# Side-chain changes in a minibinder against an AB hydrolase-1 domain-containing protein

The target was an AB hydrolase-1 domain-containing protein from Acidipropionibacterium.

Target sequence: MISATDRPTAVLGHSSGAVLAYFAAGEGVPVRHLFLSEPPFSFADDRAAAALPARLQAMVDAGRAADAVTTFQIEAVGLPEQMVEQMRQTPMFAQLVPLAQSVVHDATLPRPSQNMLAVTSPITILLGDETFPILSRSCEQLDEALPGAELVRVPESKHHSIDAAATTRVITARLA

Starting binder sequence: VSLNFPPFWNMVFEITKDDDNKVYWTARALTPSGTVVEIEIVATRDDDGDVTVVVTVRDVDNGKVIVVVVVTDNDRRR

Predicted starting complex, target first:
Amino acid sequence: MISATDRPTAVLGHSSGAVLAYFAAGEGVPVRHLFLSEPPFSFADDRAAAALPARLQAMVDAGRAADAVTTFQIEAVGLPEQMVEQMRQTPMFAQLVPLAQSVVHDATLPRPSQNMLAVTSPITILLGDETFPILSRSCEQLDEALPGAELVRVPESKHHSIDAAATTRVITARLA
Amino acid sequence: VSLNFPPFWNMVFEITKDDDNKVYWTARALTPSGTVVEIEIVATRDDDGDVTVVVTVRDVDNGKVIVVVVVTDNDRRR
Repeated sequence: MISATDRPTAVLGHSSGAVLAYFAAGEGVPVRHLFLSEPPFSFADDRAAAALPARLQAMVDAGRAADAVTTFQIEAVGLPEQMVEQMRQTPMFAQLVPLAQSVVHDATLPRPSQNMLAVTSPITILLGDETFPILSRSCEQLDEALPGAELVRVPESKHHSIDAAATTRVITARLA
Repeated sequence: VSLNFPPFWNMVFEITKDDDNKVYWTARALTPSGTVVEIEIVATRDDDGDVTVVVTVRDVDNGKVIVVVVVTDNDRRR
């Protein structure tokens, strides 16, 4: 949750944190500049994405946590099925299974409301390389929906990550 | 330095700029074990444009530093 501060600050939200930061700005929290790293907003015509959270939740409820993770990797992330099946055999995959409920939450893609579209703070949308295809599309659609926002590519931020050094360069250029 | 799964994946950072060369990113997170941690990232840019990032994760209840990561990244503008 964005805490109250006694001075204007900038805020950077990543993924669902970007959605939270945007909601706070839409509710009037004073923000000097809003940095939204790969925000997962849903727009019309993403019918498969809209149905996915319910399907994933059903898998988790049935004790099929591993299936929920792989389904998310295939359908939301867009990884090839053969790659996902190979990854499923690794010990590293076993570390993801306890996070299956978090995967359901991340698959939920909120729609921007009209109130959120009225944010007047400067907005920079940050899009990395090799991120989830649905997030690349969401960033582009959000940029089109917010006429004063800018979309900045950060190629060092790969695979839905934040490269702190490269992102700091973007931040300092805007908070001069 | 890439900030990846899971403590940073859904984070909101308050950004504070100390001067043209130093930026603070601060957040709090709740670990799966129920511990509240403070995450501080200090990014400092030197005269050559290189950025040094120091990530500190601290247990809020006892002040103990759990993790420190230091990475220097070269300026890639050409």

All structures and binding outcomes described here were computed, and none was measured in an assay.

Variant 1. The binder received L3->G, I15->M and V53->F. Loop residue L3 had packed on target I162 and shared a backbone hydrogen bond with it. I15, in the first strand, had paired with the backbone of target A10 and packed against A10, V11, L12 and I171, while V53, in the fourth strand, had rested on target A164 and A165. With these changes in place, the binder was predicted to underperform the starting sequence by far. No reliable pose emerged. Lost packing or crowding could have been responsible, but the changes could not be judged separately.

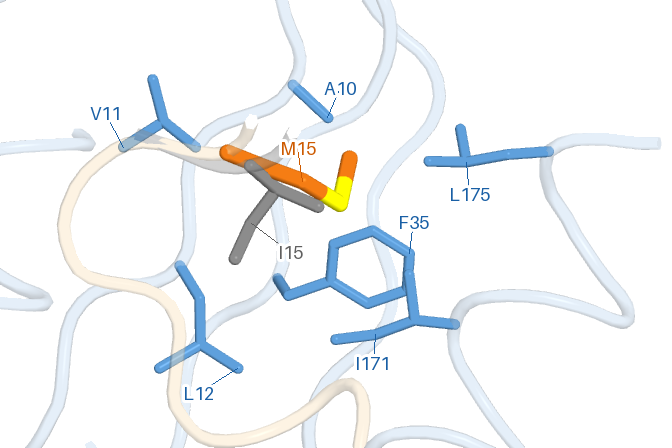
I15->M on the earlier pose near target A10, L12 and I171, with the old side chain gray, the new one orange and target residues blue. Here and below, any dashes link polar atoms that lie close in one sampled model; the text follows the consensus of the predictions, so the two can differ.

Variant 2. T16->E replaced a first-strand residue that had no lasting contact with the target. In the prediction, it left the binder holding the target more tightly, and this became the parent sequence. E16 made no lasting contact either, although binder L30 now packed on target Q86 and binder D75 on target R169. The benefit may have been indirect.

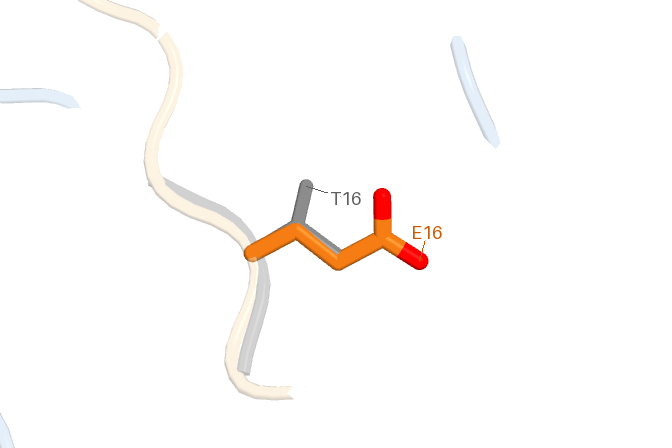
T16->E, with no target residue near enough to be drawn.

Variant 3. N10->G, K17->Q and G49->R were made together. Loop residue N10 had only grazed target G17, M83, Q86 and M87. K17 had packed on target L175 and hydrogen-bonded to its backbone, and the backbone of G49 had bonded to target R169. For this combination, predicted binding was higher, and all three changes were kept. G10 lay lightly against target H14, S16 and G17, Q17 packed on target T172, and R49 brushed target R169. These modest contacts did not explain the gain.

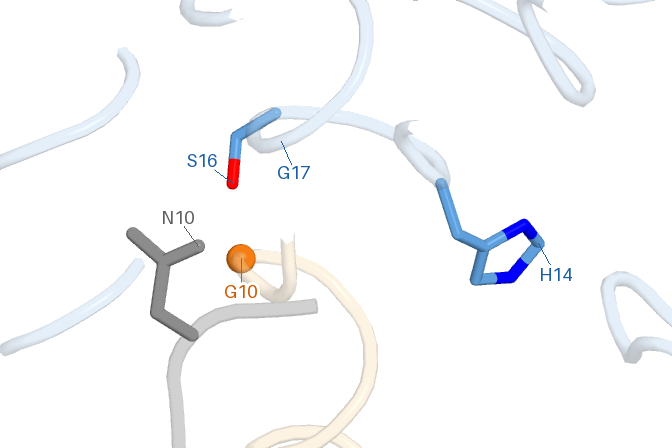
N10->G beside target H14, S16 and G17.

Variant 4. The changes were P6->D, V51->E and D75->W. Loop residue P6 had no regular partner, V51 in the fourth strand had packed on target A165 and R169, and loop residue D75 had packed and formed a salt bridge with R169. Built from the parent sequence, this variant was the weaker binder in the model. E51 kept the packing and gained a salt bridge to target R169, but neither D6 nor W75 engaged the target, and binder D73 lost its own bridge to R169 and its packing on A165. One new ion pair may have been poor compensation for those lost.

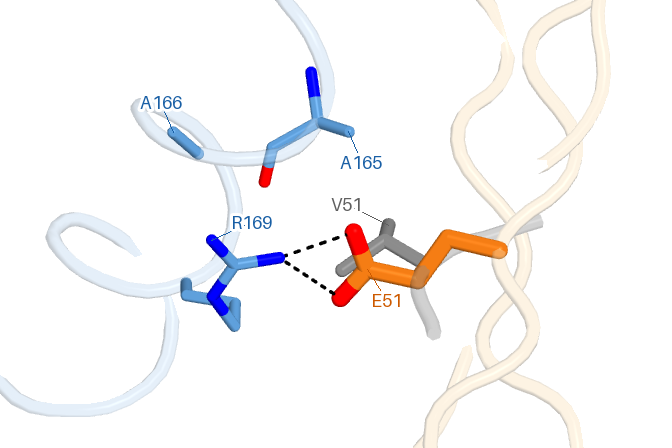
V51->E beside target A165, A166 and R169.

Variant 5. This variant combined F8->M, I15->V and V23->A. Loop residue F8 had packed on target H14 and I162, I15 on target A10 to L12 and I171, and second-strand V23 on target T168. With these in place, the binder appeared in the prediction to fall far short of the parent sequence. It had no dependable pose. Trimming several hydrophobic side chains at once plausibly left the interface underpacked.

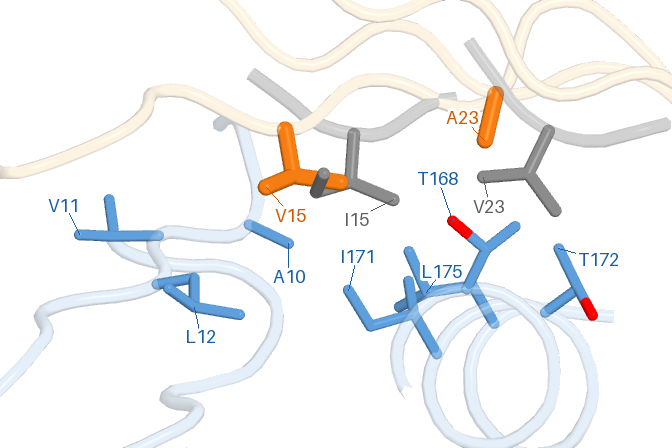
I15->V and V23->A near target A10, V11, L12, T168 and I171.

Variant 6. P7->E altered a loop residue with no settled contact, and F13->I altered a first-strand residue that had paired with the backbone of target L12 and packed on it. By the prediction, the pair probably left the binder holding the target far less tightly. No pose could be assigned with confidence. Isoleucine may have covered L12 less well than the aromatic ring, or losing proline may have loosened the loop.

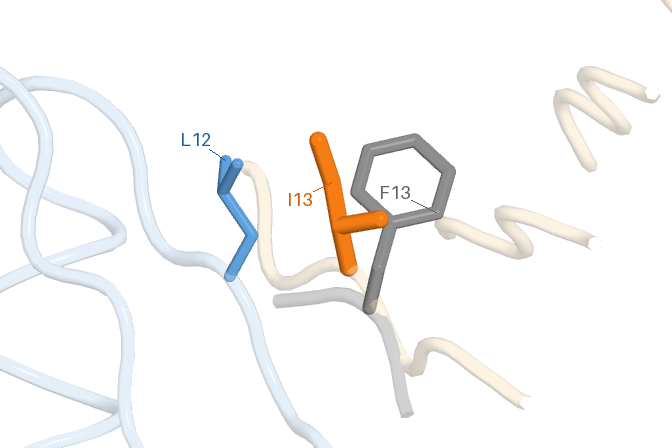
F13->I beside target L12.

Variant 7. L30->V and V71->E lay in the second and fifth strands, where neither residue was then in steady contact with the target. For these changes, computed binding was higher, and both entered the parent sequence. The new residues also lacked steady contacts. Valine suits a β-strand and glutamate an exposed surface, so an effect on the binder's own fold was possible.

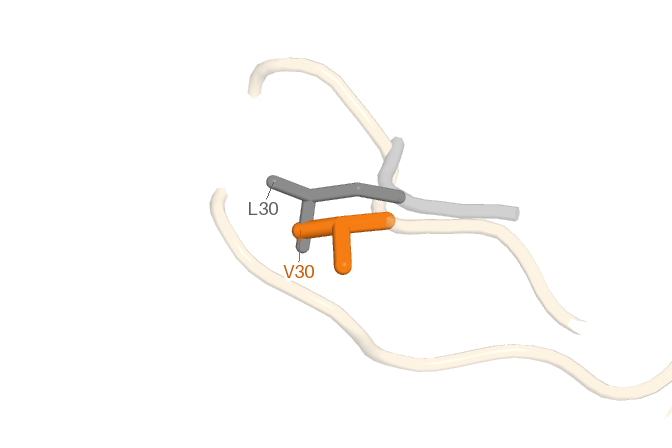
L30->V, with no target residue within drawing range.

Variant 8. A43->E enlarged a third-strand residue that had packed on target T168. Made from the parent sequence, the variant was predicted to be the weaker binder. E43 hydrogen-bonded to target T168 and packed on it and A165. However, binder V51 lost its packing on target A165 and R169, and binder R49 lost its backbone bond to R169. The longer, charged side chain probably kept its neighbours from settling on the target helix.

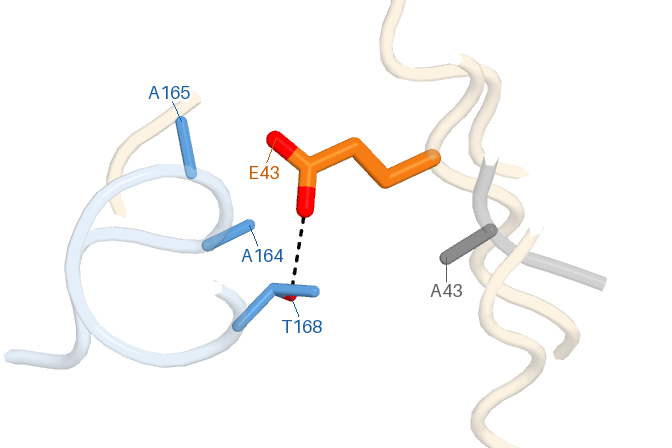
A43->E beside target A164, A165 and T168.

Variant 9. W25->Q was paired with R49->E. In the second strand, W25 had packed on target L12, I162, A164, T167 and I171 and hydrogen-bonded to T168. R49 had bonded through its backbone to target R169. With both changes in place, the binder was predicted to underperform the parent sequence severely, and no credible pose remained. Glutamine could hardly have filled the largely nonpolar site between target strands and helix as the indole had, although it was not tested alone.

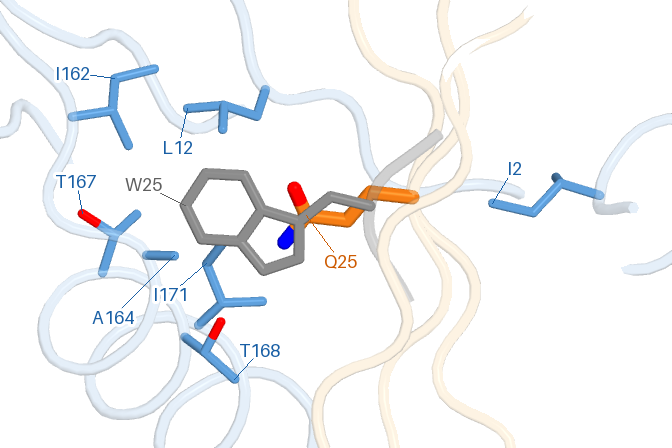
W25->Q among target L12, I162, A164, T167, T168 and I171.

Variant 10. L3->Q and P7->R both fell in the N-terminal loop, where L3 had packed and paired with target I162 and P7 had no consistent partner. In the model, they left the binder holding the target less tightly. The pose shifted, and neither new residue kept a target contact. Binder V1 lost its backbone bond to target A164, and binder S2 and N4 let go of target S161. The segment may have needed a hydrophobic anchor, proline's rigidity, or both.

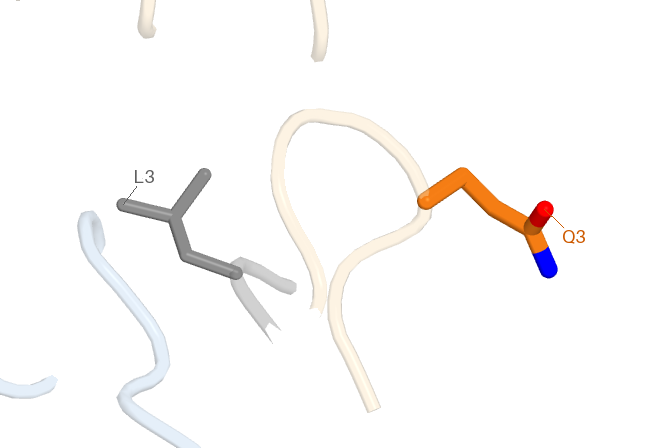
L3->Q, with no target residue close enough to appear.

Variant 11. S2->R accompanied R49->E. S2 had hydrogen-bonded to target S161, and the backbone of R49 to target R169. For this pair, predicted binding was about steady, and the parent sequence was retained. R2 packed on target S161 and bonded to the backbone of target E156, apparently an even exchange. E49 preserved the bond to R169, as a main-chain interaction would allow.

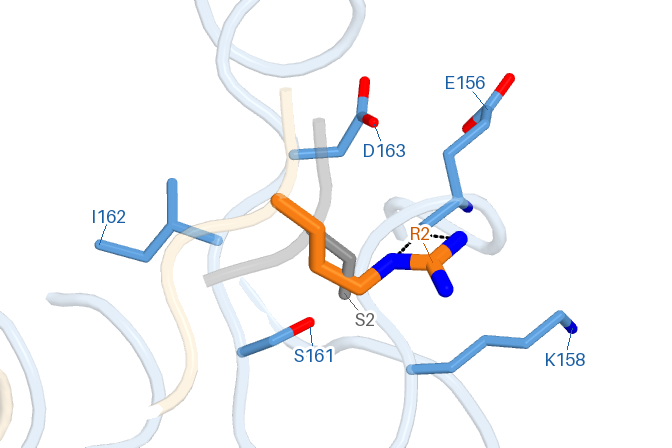
S2->R near target E156, K158 and S161.

Variant 12. S2->K was made with R49->E, again replacing the residues bonded to target S161 and R169. Built from the parent sequence, this variant was neither clearly stronger nor weaker in the prediction and was not kept. E49 held the backbone bond, while K2 only skimmed target E156, K158 and S161 to D163. In a shifted pose, binder F5, P7 and F8 gained contacts with target H14, F132 and S16, respectively, perhaps offsetting those lost by binder N4 and W9. The repeated tolerance of E49 suggested that W25->Q had caused the loss in variant 9.

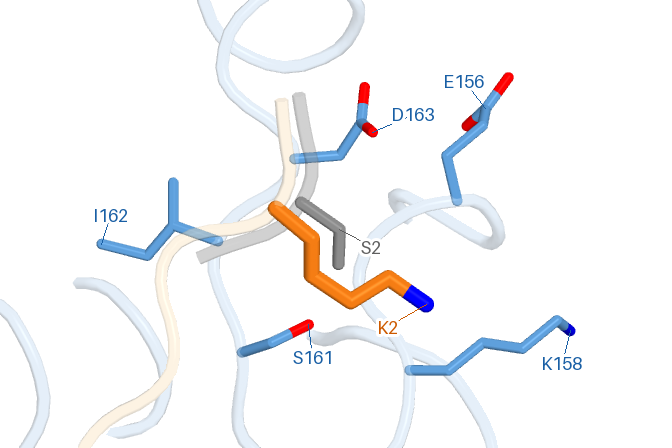
S2->K near target E156, K158, S161, I162 and D163.

Variant 13. D75->N removed the charge from a residue that by then only packed on target R169. With it in place, the binder was predicted roughly to match the parent sequence, which stayed unchanged. N75 still packed on R169. Binder D73 lost its backbone bond to that arginine, while binder V12 and V30 gained packing on target M92 and Q89, respectively. A negative charge at position 75 seemed dispensable.

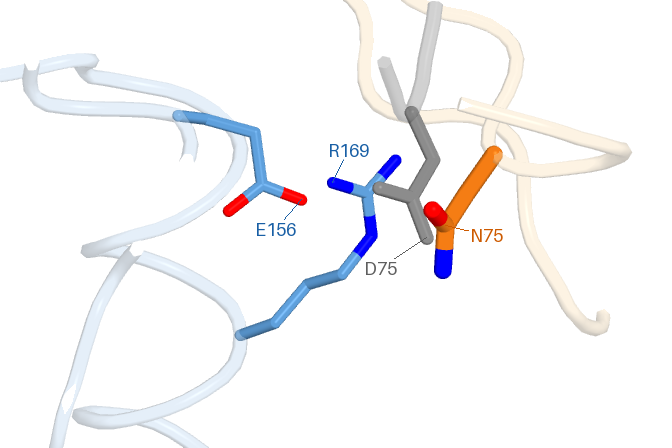
D75->N near target E156 and R169.

Variant 14. The changes were F8->G, R45->M and D75->Y. F8 by then only grazed target H14, third-strand R45 had packed on target T172, and D75 on target R169. Together they left the binder holding the target more tightly in the prediction, and all were carried forward. Y75 packed on target R169, while G8 lightly touched target S16 and P80, and M45 target R169 and T172. As the pose shifted, binder F5 settled on target H14 and I162. Binder W9 left target S15 and S16 for Q82, and binder N4 left target S161. Loop repacking or tyrosine lying against arginine may have helped, but no change was isolated.

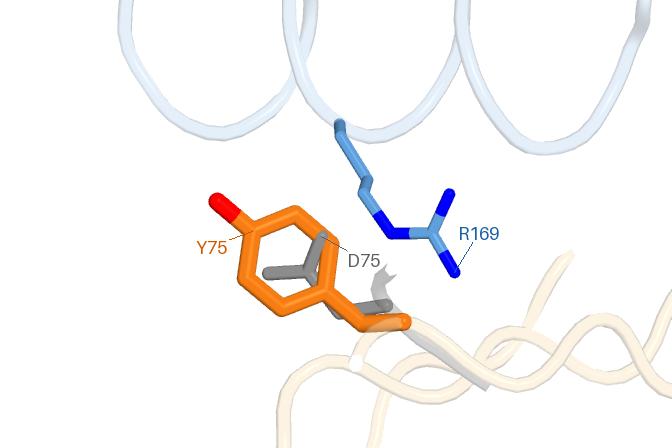
D75->Y beside target R169.

Variant 15. I15->A, T26->R and R78->K were combined. I15 had packed on target A10 to L12 and I171, and second-strand T26 had no stable contact. Terminal R78 had packed and formed a salt bridge with target E156, close to the like charge of target R169. For this set, predicted binding was far lower, with no trustworthy pose. Every variant that replaced I15 fared this way, suggesting a need for isoleucine's size and shape, though each carried other changes.

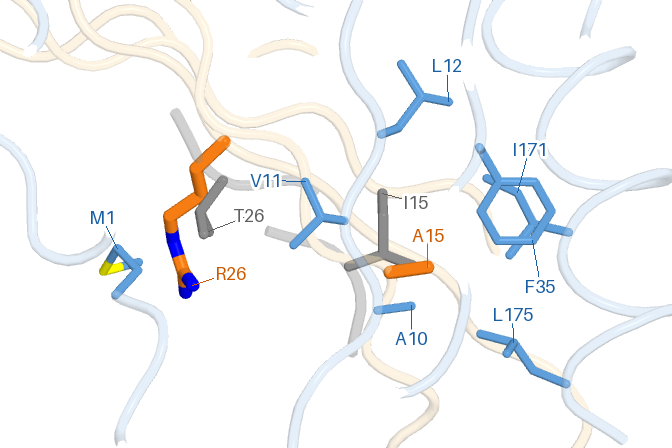
I15->A and T26->R on the earlier pose, with target A10, V11, L12, F35, I171 and L175.

The best design was variant 14, which had a confidently modelled interface and was predicted to bind far better than the start. It carried F8->G, N10->G, T16->E, K17->Q, L30->V, R45->M, G49->R, V71->E and D75->Y.

Final binder sequence: VSLNFPPGWGMVFEIEQDDDNKVYWTARAVTPSGTVVEIEIVATMDDDRDVTVVVTVRDVDNGKVIVVVVETDNYRRR

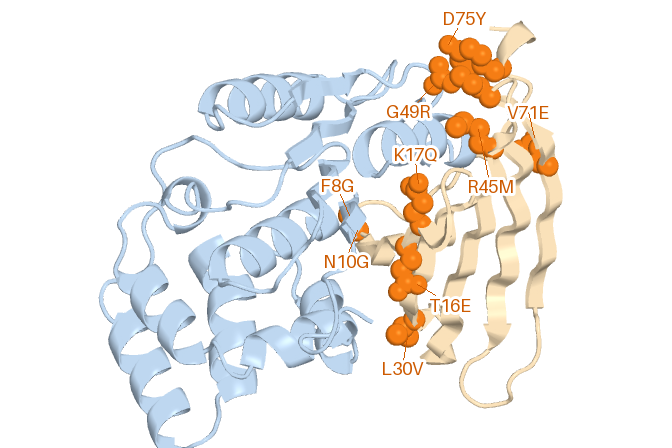
The final complex, with the target pale blue, the binder pale orange and side chains that differ from the start as orange spheres.

The predictions favored a binder that paired its M11, F13 and I15 backbone with target H14, L12 and A10, and its V1 and L3 backbone with target A164 and I162. The favored side chains were hydrophobic: leucine at binder position 3, phenylalanine at 13, isoleucine at 15 and tryptophan at 25, covering target L12, I162 and I171. Compact binder residues V23, A43, V51 and V53 suited the target helix from A164 to R169, and binder D73 supplied a salt bridge to R169. Binder positions 2, 49 and 75 accepted varied side chains.

The predictions argued against shrinking the hydrophobic anchors, making them polar, or crowding the helix, although most of that evidence came from combined changes. A new hydrogen bond or salt bridge did not pay when neighbouring contacts were lost with it.